Side-chain changes in a minibinder against the toxin RelE

The starting design was a 77-residue minibinder modelled against the addiction module toxin RelE from an unclassified Candidatus Omnitrophota bacterium. It laid two helices and their connecting loop against a mostly helical face of the target.

Target sequence: MAEYAAYYFQTEGGRAPVEEFINGLDPAAQRKFFFKRSLLEEFGPRLPQPHAKRLEENLYELRFETHAGQIRAFYCFDGKRIILVHAMKKKTQKLPAQEFALAVQRKNTYLAHKG

Starting binder: MARESPRARRLLRRMREDLKRLYLDIKDDYRRHPEFYRGRLPGLARIYFERRYNIRPEEFSEANWEDLEREVEKLFQ

Folding the sequences together gives this model.
Amino acid sequence: MAEYAAYYFQTEGGRAPVEEFINGLDPAAQRKFFFKRSLLEEFGPRLPQPHAKRLEENLYELRFETHAGQIRAFYCFDGKRIILVHAMKKKTQKLPAQEFALAVQRKNTYLAHKG
Amino acid sequence: MARESPRARRLLRRMREDLKRLYLDIKDDYRRHPEFYRGRLPGLARIYFERRYNIRPEEFSEANWEDLEREVEKLFQ
């Protein structure tokens, strides 16, 4: 049994941007995401490189390669809950400042209003 | 021994197909990091399928899980 459980961040309107992003991927990439999600749920904050990287206080990046390129998914912890706040395809070596800022913003929004 | 339901049979069939695809998706990662995956892969696959198919305990017997886990072991060595 997994020690953690992953959930998608939801906007005020009830949309789940990460879920939408994943649903738009090809089937092989979706399977790989779901498998990597299982790794994340099993190991939590102990999931090591190269699977995960800590970006700042309570913000992490899950990375994996697909046939169409590298996917990056950003998450934070709320106890045993893992909140997937943002996901993107890698287009450059550097993480664009806009993508990082969005992940931080959603983390802060979630933690300020968590029930 | 619990009787295999039509639903459990359909799930096993789909999982066997998806397992082949999963193998192709992660085999390079598995081979690059054997110490990380050693002894864990059957259990990780079970967690993956439970989440993927939203399987409740009454829908899939421990014998069904054991069969799947043995196939994972064979496929990854």

The binder's Leu22, Ile26, Tyr37, Leu41 and Tyr48 gathered around the target's Phe35, while its loop reached toward the target's Pro48, Pro50 and His51. Salt bridges joined binder Asp25, Asp29 and Arg51 to target Arg31, Lys36 and Glu41, respectively. All structures and outcomes here were computed, and none was measured. Each trial altered the parent, meaning the best design up to that point, and was compared with it.

1. Arg51Gln replaced an arginine in the binder's second helix that formed a salt bridge with target Glu41, hydrogen-bonded to the backbone of target Ala6 and lay near the like-charged target Arg37. Once it was in place, the binder was predicted to bind far more loosely, and the parent was kept. The variant could not be placed reliably on the target. Glutamine is shorter and neutral, so losing the salt bridge probably outweighed any relief from repulsion.

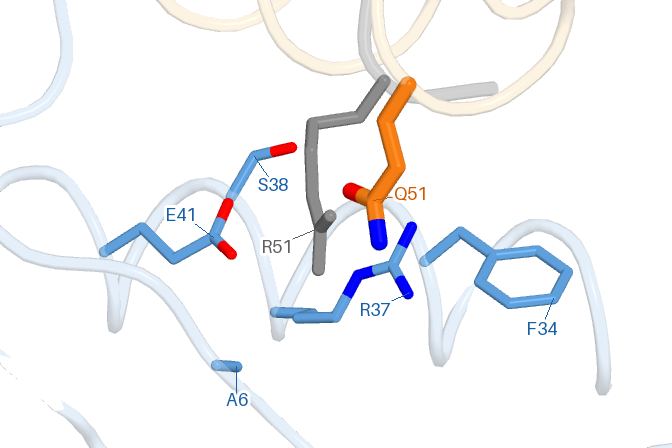
Arg51Gln laid onto the parent's pose near target Ala6, Arg37 and Glu41, with the old side chain gray, the new one orange and target residues blue. Throughout, dashed lines are the polar contacts of just the one model drawn; the description keeps to bonds found in a majority of the models.

2. Arg40Gly removed a side chain in the binder's second helix that rested against target Phe43. Judged against the parent, the predicted hold was much looser, and the variant was dropped. No dependable pose emerged. Glycine offers nothing to cover an aromatic ring, and its flexibility may also have weakened the helix.

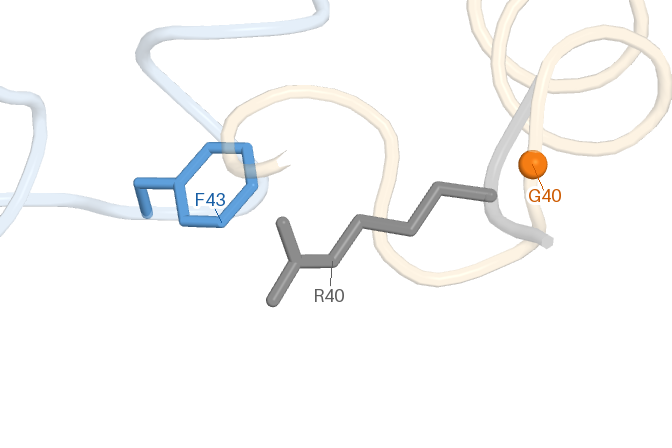
Arg40Gly laid onto the parent's pose beside target Phe43.

3. Leu44Gln changed a leucine, one turn further along the binder helix, that touched target Leu39 and Glu42. The substitution made for a worse predicted binder and was not kept. The binding position became uncertain. A polar amide was probably a poor neighbour for the target's leucine, since burying an amide costs energy unless it finds hydrogen-bond partners.

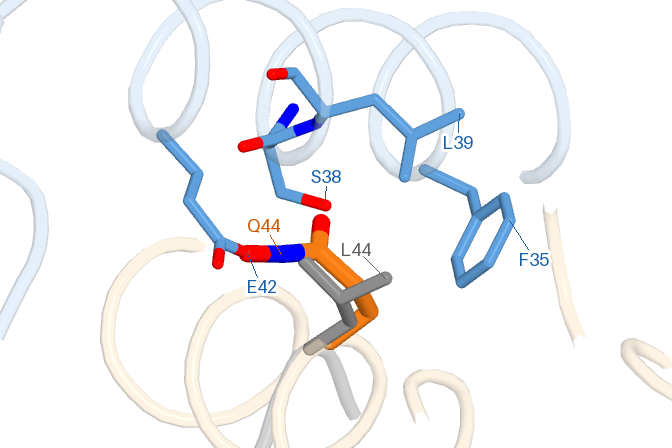
Leu44Gln with target Phe35, Ser38, Leu39 and Glu42.

4. Arg51Gly took away the binder side chain that engaged target Glu41 and Ala6. With it present, the modelled hold loosened, so the parent stood. The glycine only grazed target Arg37, and both the salt bridge and the hydrogen bond were gone, which likely accounted for the loss. The contacts did not explain why glycine cost less than glutamine had.

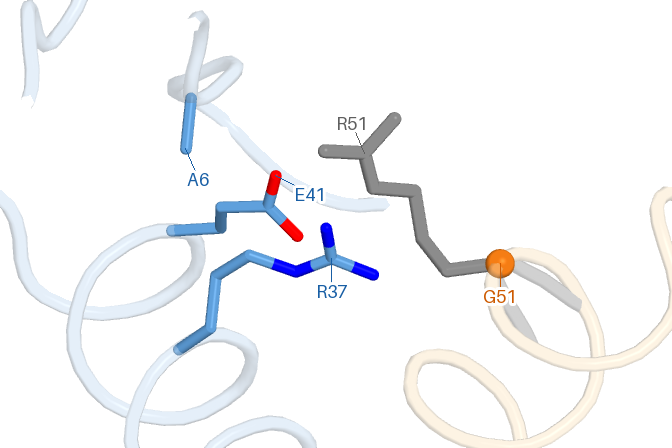
Arg51Gly with target Ala6, Arg37 and Glu41.

5. Arg40Ile put a branched hydrocarbon where the binder's arginine met target Phe43. Under this substitution, predicted affinity went up, and the variant became the parent. Isoleucine kept the Phe43 contact. Elsewhere, binder Asp29 gained a salt bridge to target Lys32 and binder His33 reached target His51, while binder Phe36 lost touch with target Leu47. Taken with the glycine result, this suggested that the ring needed nonpolar cover and had no use for the charge.

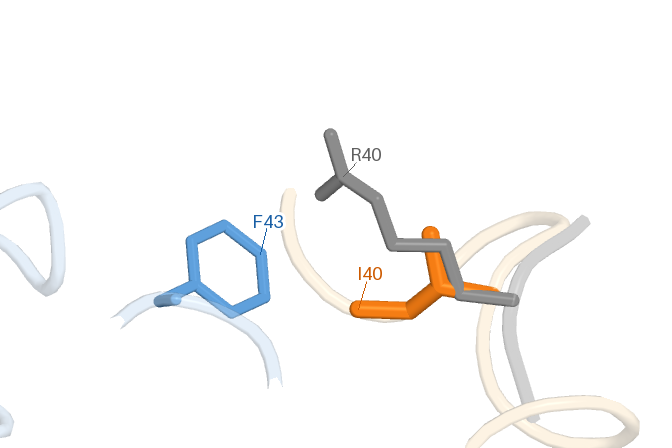
Arg40Ile beside target Phe43.

6. Asp29Leu, Tyr37Phe and Leu44Tyr came together. In the parent, Asp29 bridged to target Lys32 and Lys36, Tyr37 touched target Phe35 and His51, and Leu44 now lay against target Phe35, Ser38 and Leu39. The combination was predicted to destabilize the complex severely and was discarded. It yielded no trustworthy pose. Lost salt bridges, a missing hydroxyl or crowding at position 44 could each have contributed.

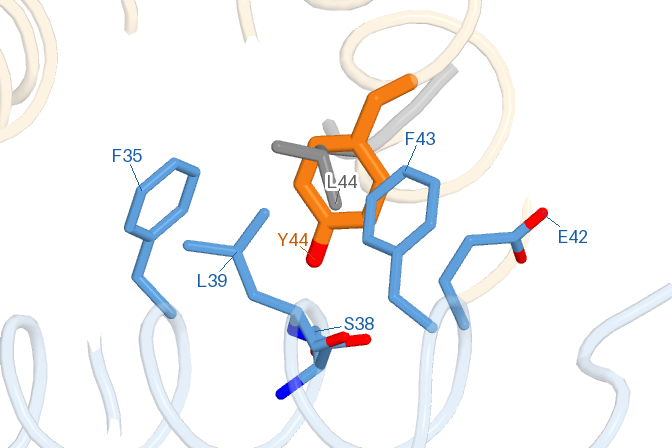
Leu44Tyr with target Phe35, Ser38, Leu39, Glu42 and Phe43.

7. Arg51Gly was tried again, now in the Ile40 parent, where the arginine still engaged target Glu41 and Ala6. Once the glycine was in, the binder was expected to bind more loosely, and the parent remained. Gly51 made no lasting contact with the target. Binder Asp25 also stopped nestling against target Arg31, and binder His33 left target His51. The arginine thus appeared to matter in both backgrounds.

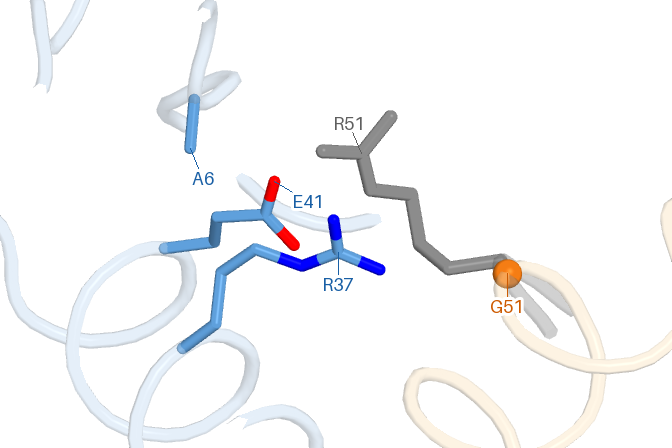
Arg51Gly in the Ile40 background, with target Ala6, Arg37 and Glu41.

8. Ile26Phe, Leu44Met and Arg51Glu altered binder residues that met target Phe35, the target's Phe35/Ser38/Leu39 patch, and target Glu41 and Ala6, respectively. Compared with the parent, the predicted hold was far looser, and all were dropped. The pose was unreliable. Putting a negative charge opposite Glu41 was a plausible cause, given the earlier results at position 51, but the substitutions could not be separated.

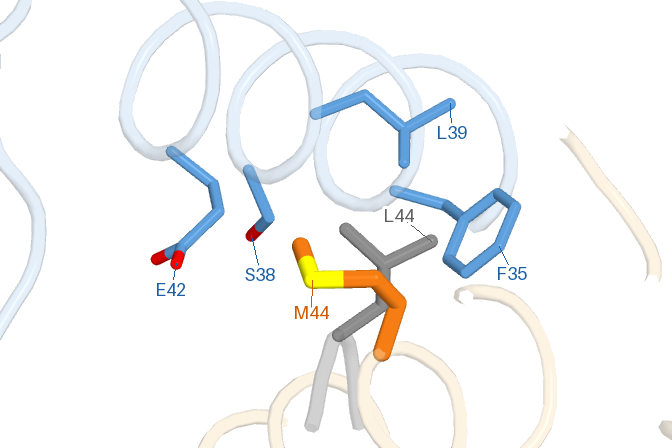
Leu44Met with target Phe35, Ser38, Leu39 and Glu42.

9. Phe36Trp enlarged a ring in the binder's loop that sat among target Leu39, Phe43, Pro48 and His51. It made for a much worse predicted binder and was rejected. The model found no convincing placement. Tryptophan is still aromatic, but its bulkier double ring may not have fitted this largely nonpolar hollow.

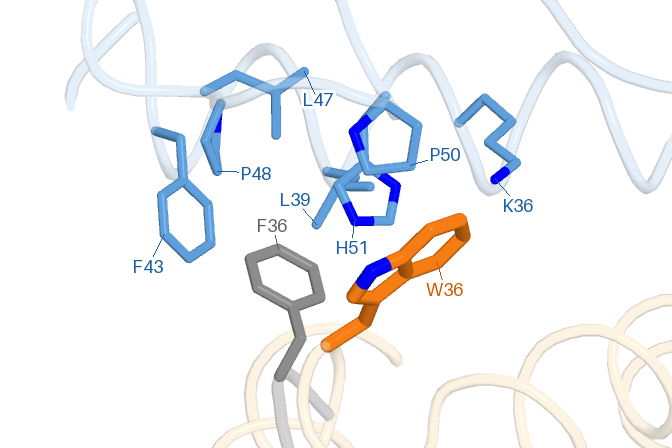
Phe36Trp laid onto the parent's pose among target Leu39, Phe43, Leu47, Pro48 and His51.

10. Phe36Ala, Leu41Ala and Arg52Glu changed the binder ring in that hollow, a leucine against target Phe35 and an arginine against target Phe34. With these present, the computed hold loosened greatly, so the parent was retained. No clear pose was obtained. The alanines stripped away nonpolar surface and the glutamate reversed a charge, leaving the share of each unknown.

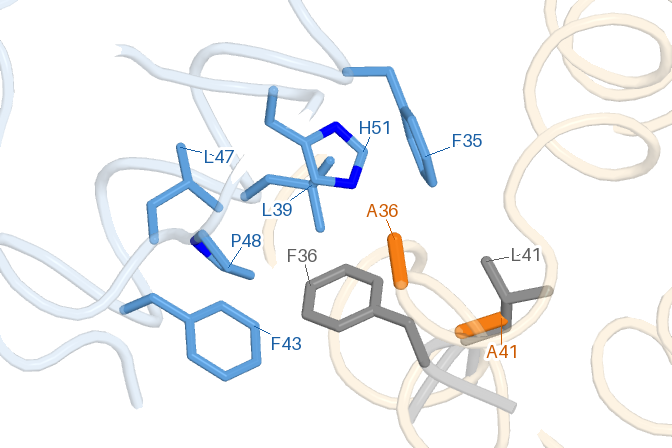
Phe36Ala and Leu41Ala with target Phe35, Leu39, Phe43, Pro48 and His51.

11. Asp25Lys, Leu44Asn and Tyr48His were combined. Binder Asp25 had touched target Ala28 and bridged to target Arg31, and Leu44 had covered the patch around target Leu39. Tyr48 had met target Phe34 and Phe35, with a backbone hydrogen bond to target Ser38. Under these substitutions, predicted affinity fell steeply, and none was kept. The binding position was again uncertain. Lysine facing arginine and smaller polar groups on a greasy surface were all possible liabilities.

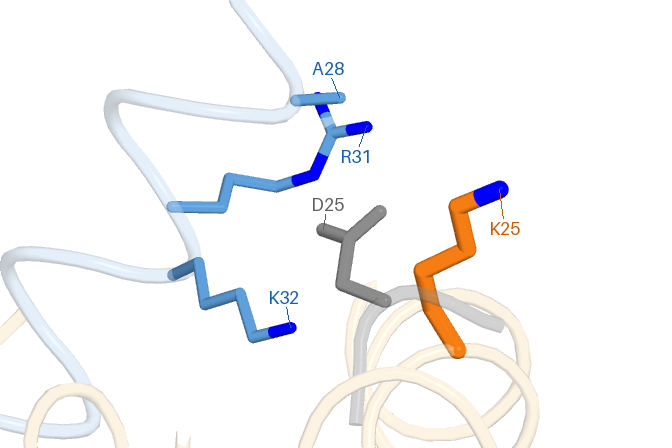
Asp25Lys laid onto the parent's pose near target Ala28, Arg31 and Lys32.

12. Phe36Met put a flexible chain in place of the binder ring lying among target Leu39, Phe43, Pro48 and His51. It was predicted to destabilize the complex greatly, and the parent stayed. No secure pose resulted. Since tryptophan had also fared badly, hydrophobicity alone seemed insufficient here, and the hollow probably favored phenylalanine's particular size and flat shape.

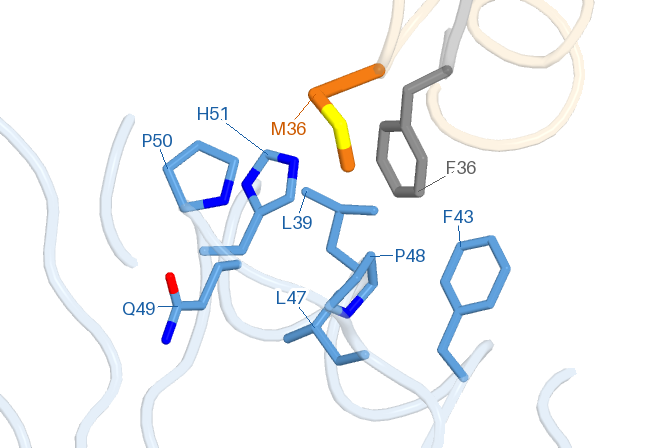
Phe36Met among target Leu39, Phe43, Leu47, Pro48, Pro50 and His51.

13. Leu41Val, Arg51Gln and Arg52Trp changed binder residues that met target Phe35, target Glu41 and Ala6, and target Phe34, respectively. Once they were introduced, the binder was modelled as binding far more loosely, and the set was discarded. Its placement could not be trusted. Arg51Gln alone had been very damaging in the starting design, so this trial said little about the other two.

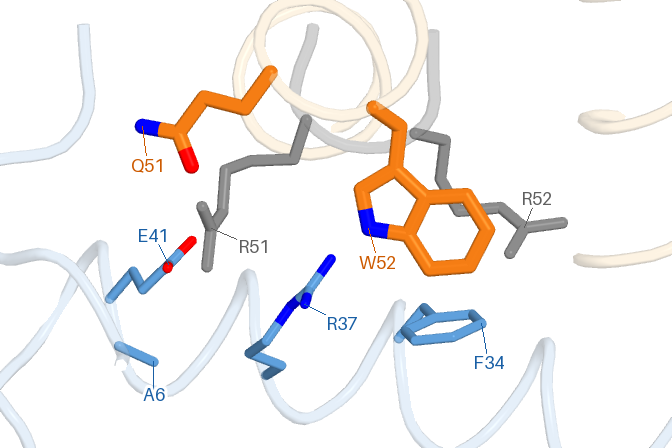
Arg51Gln and Arg52Trp laid onto the parent's pose near target Ala6, Phe34, Arg37 and Glu41.

14. Leu44Ile reshaped the binder side chain lying against target Phe35, Ser38 and Leu39. Judged against the parent, the predicted hold was firmer, and the substitution was carried forward. Isoleucine kept those contacts and also reached target Glu42, although binder His33 lost contact with target His51. Unlike glutamine, it preserved the nonpolar character, and branching closer to the backbone may have given a snugger fit.

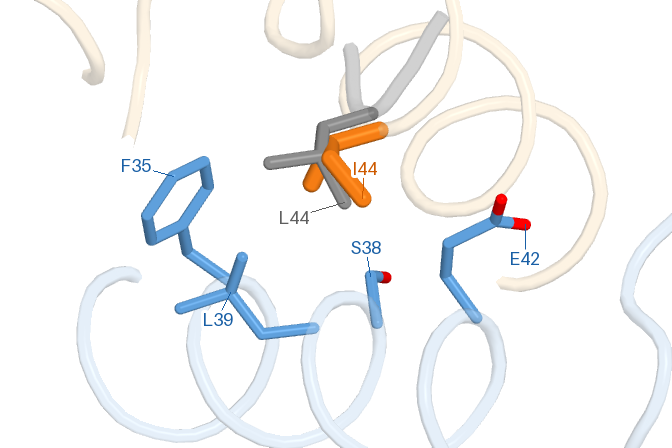
Leu44Ile with target Phe35, Ser38, Leu39 and Glu42.

15. Arg21Ile replaced an arginine in the binder's first helix that lay against target Arg31 despite their like charges. It made for a far worse predicted binder and was not kept. Isoleucine still touched Arg31 and the apparent repulsion was gone, so the contacts did not explain the drop. One possibility was that the arginine had supported the binder's own helix.

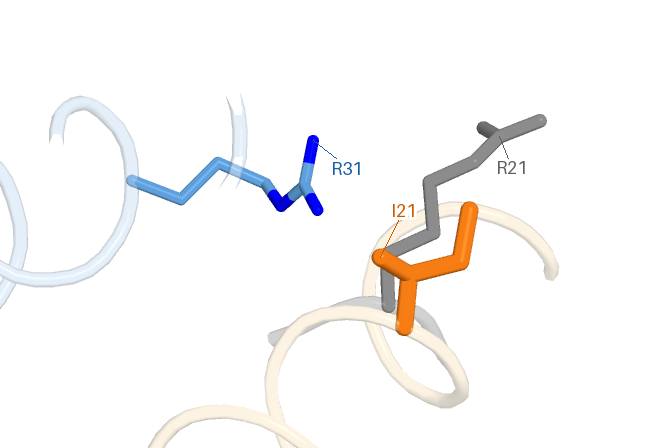
Arg21Ile beside target Arg31.

16. His33Tyr changed a binder loop residue that rested on target Pro50. With it present, the modelled hold tightened, and this variant became the parent. Tyrosine touched both Pro50 and target His51, and binder Phe36 regained target Leu47, though binder Asp29 lost its bridge to target Lys32. Aromatic rings stack well on proline, and the larger ring probably covered this target loop more fully.

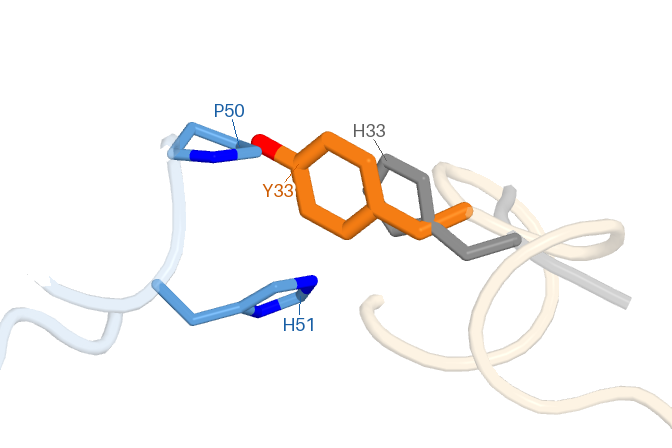
His33Tyr with target Pro50 and His51.

17. Asp29Glu, Leu41Met and Gly43Lys came together. Binder Asp29 had bridged to target Lys36, Leu41 had touched target Phe35, and Gly43 had made no persistent target contact. Under these substitutions, predicted affinity rose, and all three were kept. Glu29 retained the bridge and added a hydrogen bond to target His51, Met41 stayed against Phe35, and Lys43 lay along target Glu42, forming a salt bridge. Binder Asp25 lost its close packing with target Arg31 but kept that salt bridge. The new polar contacts may have helped, though no substitution could be credited individually.

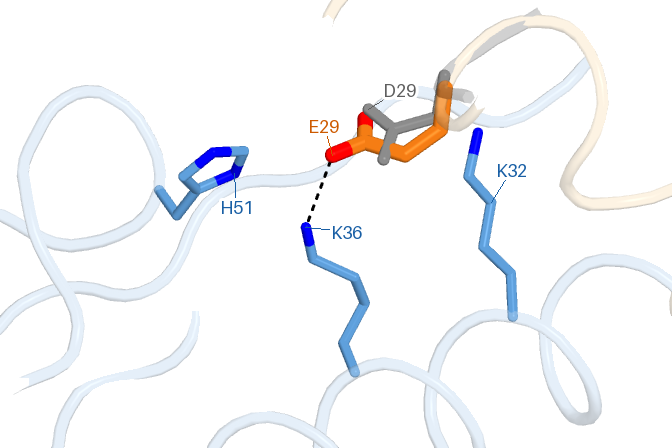
Asp29Glu with target Lys32, Lys36 and His51.

The design from trial 17 was the best overall, carrying Asp29Glu, His33Tyr, Arg40Ile, Leu41Met, Gly43Lys and Leu44Ile. It was predicted to bind far better than the starting design, with a confidently modelled interface.

Final binder: MARESPRARRLLRRMREDLKRLYLDIKDEYRRYPEFYRGIMPKIARIYFERRYNIRPEEFSEANWEDLEREVEKLFQ

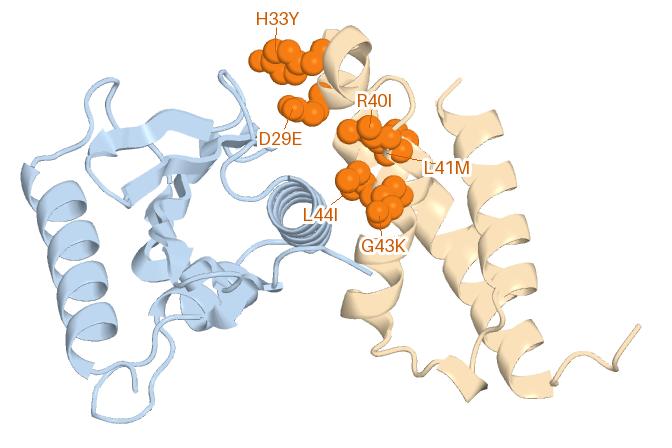
The final complex, with the target pale blue, the binder pale orange and the side chains that differ from the start shown as orange spheres.

For this target, the predictions favored a closely fitted nonpolar centre. The clearest preferences in the binder were phenylalanine at 36 in the hollow by target Leu39 and Phe43, isoleucine at 40 against Phe43, isoleucine at 44 over target Phe35 and Leu39, and tyrosine at 33 on target Pro50 and His51. Binder Leu22, Ile26, Tyr37, Met41 and Tyr48 completed the cover of Phe35, though none was tested alone.

Around that centre, the predictions favored complementary charges, most clearly binder Arg51 facing target Glu41. The best design also paired binder Asp25, Glu29 and Lys43 with target Arg31, Lys36 and Glu42, respectively, but their separate contributions were unresolved.

The predictions argued against tryptophan or methionine at binder position 36, glycine at 40 and glutamine at 44. They also argued against replacing binder Arg21 or Arg51 merely because a target arginine lay nearby, since every such replacement tried weakened the predicted binding.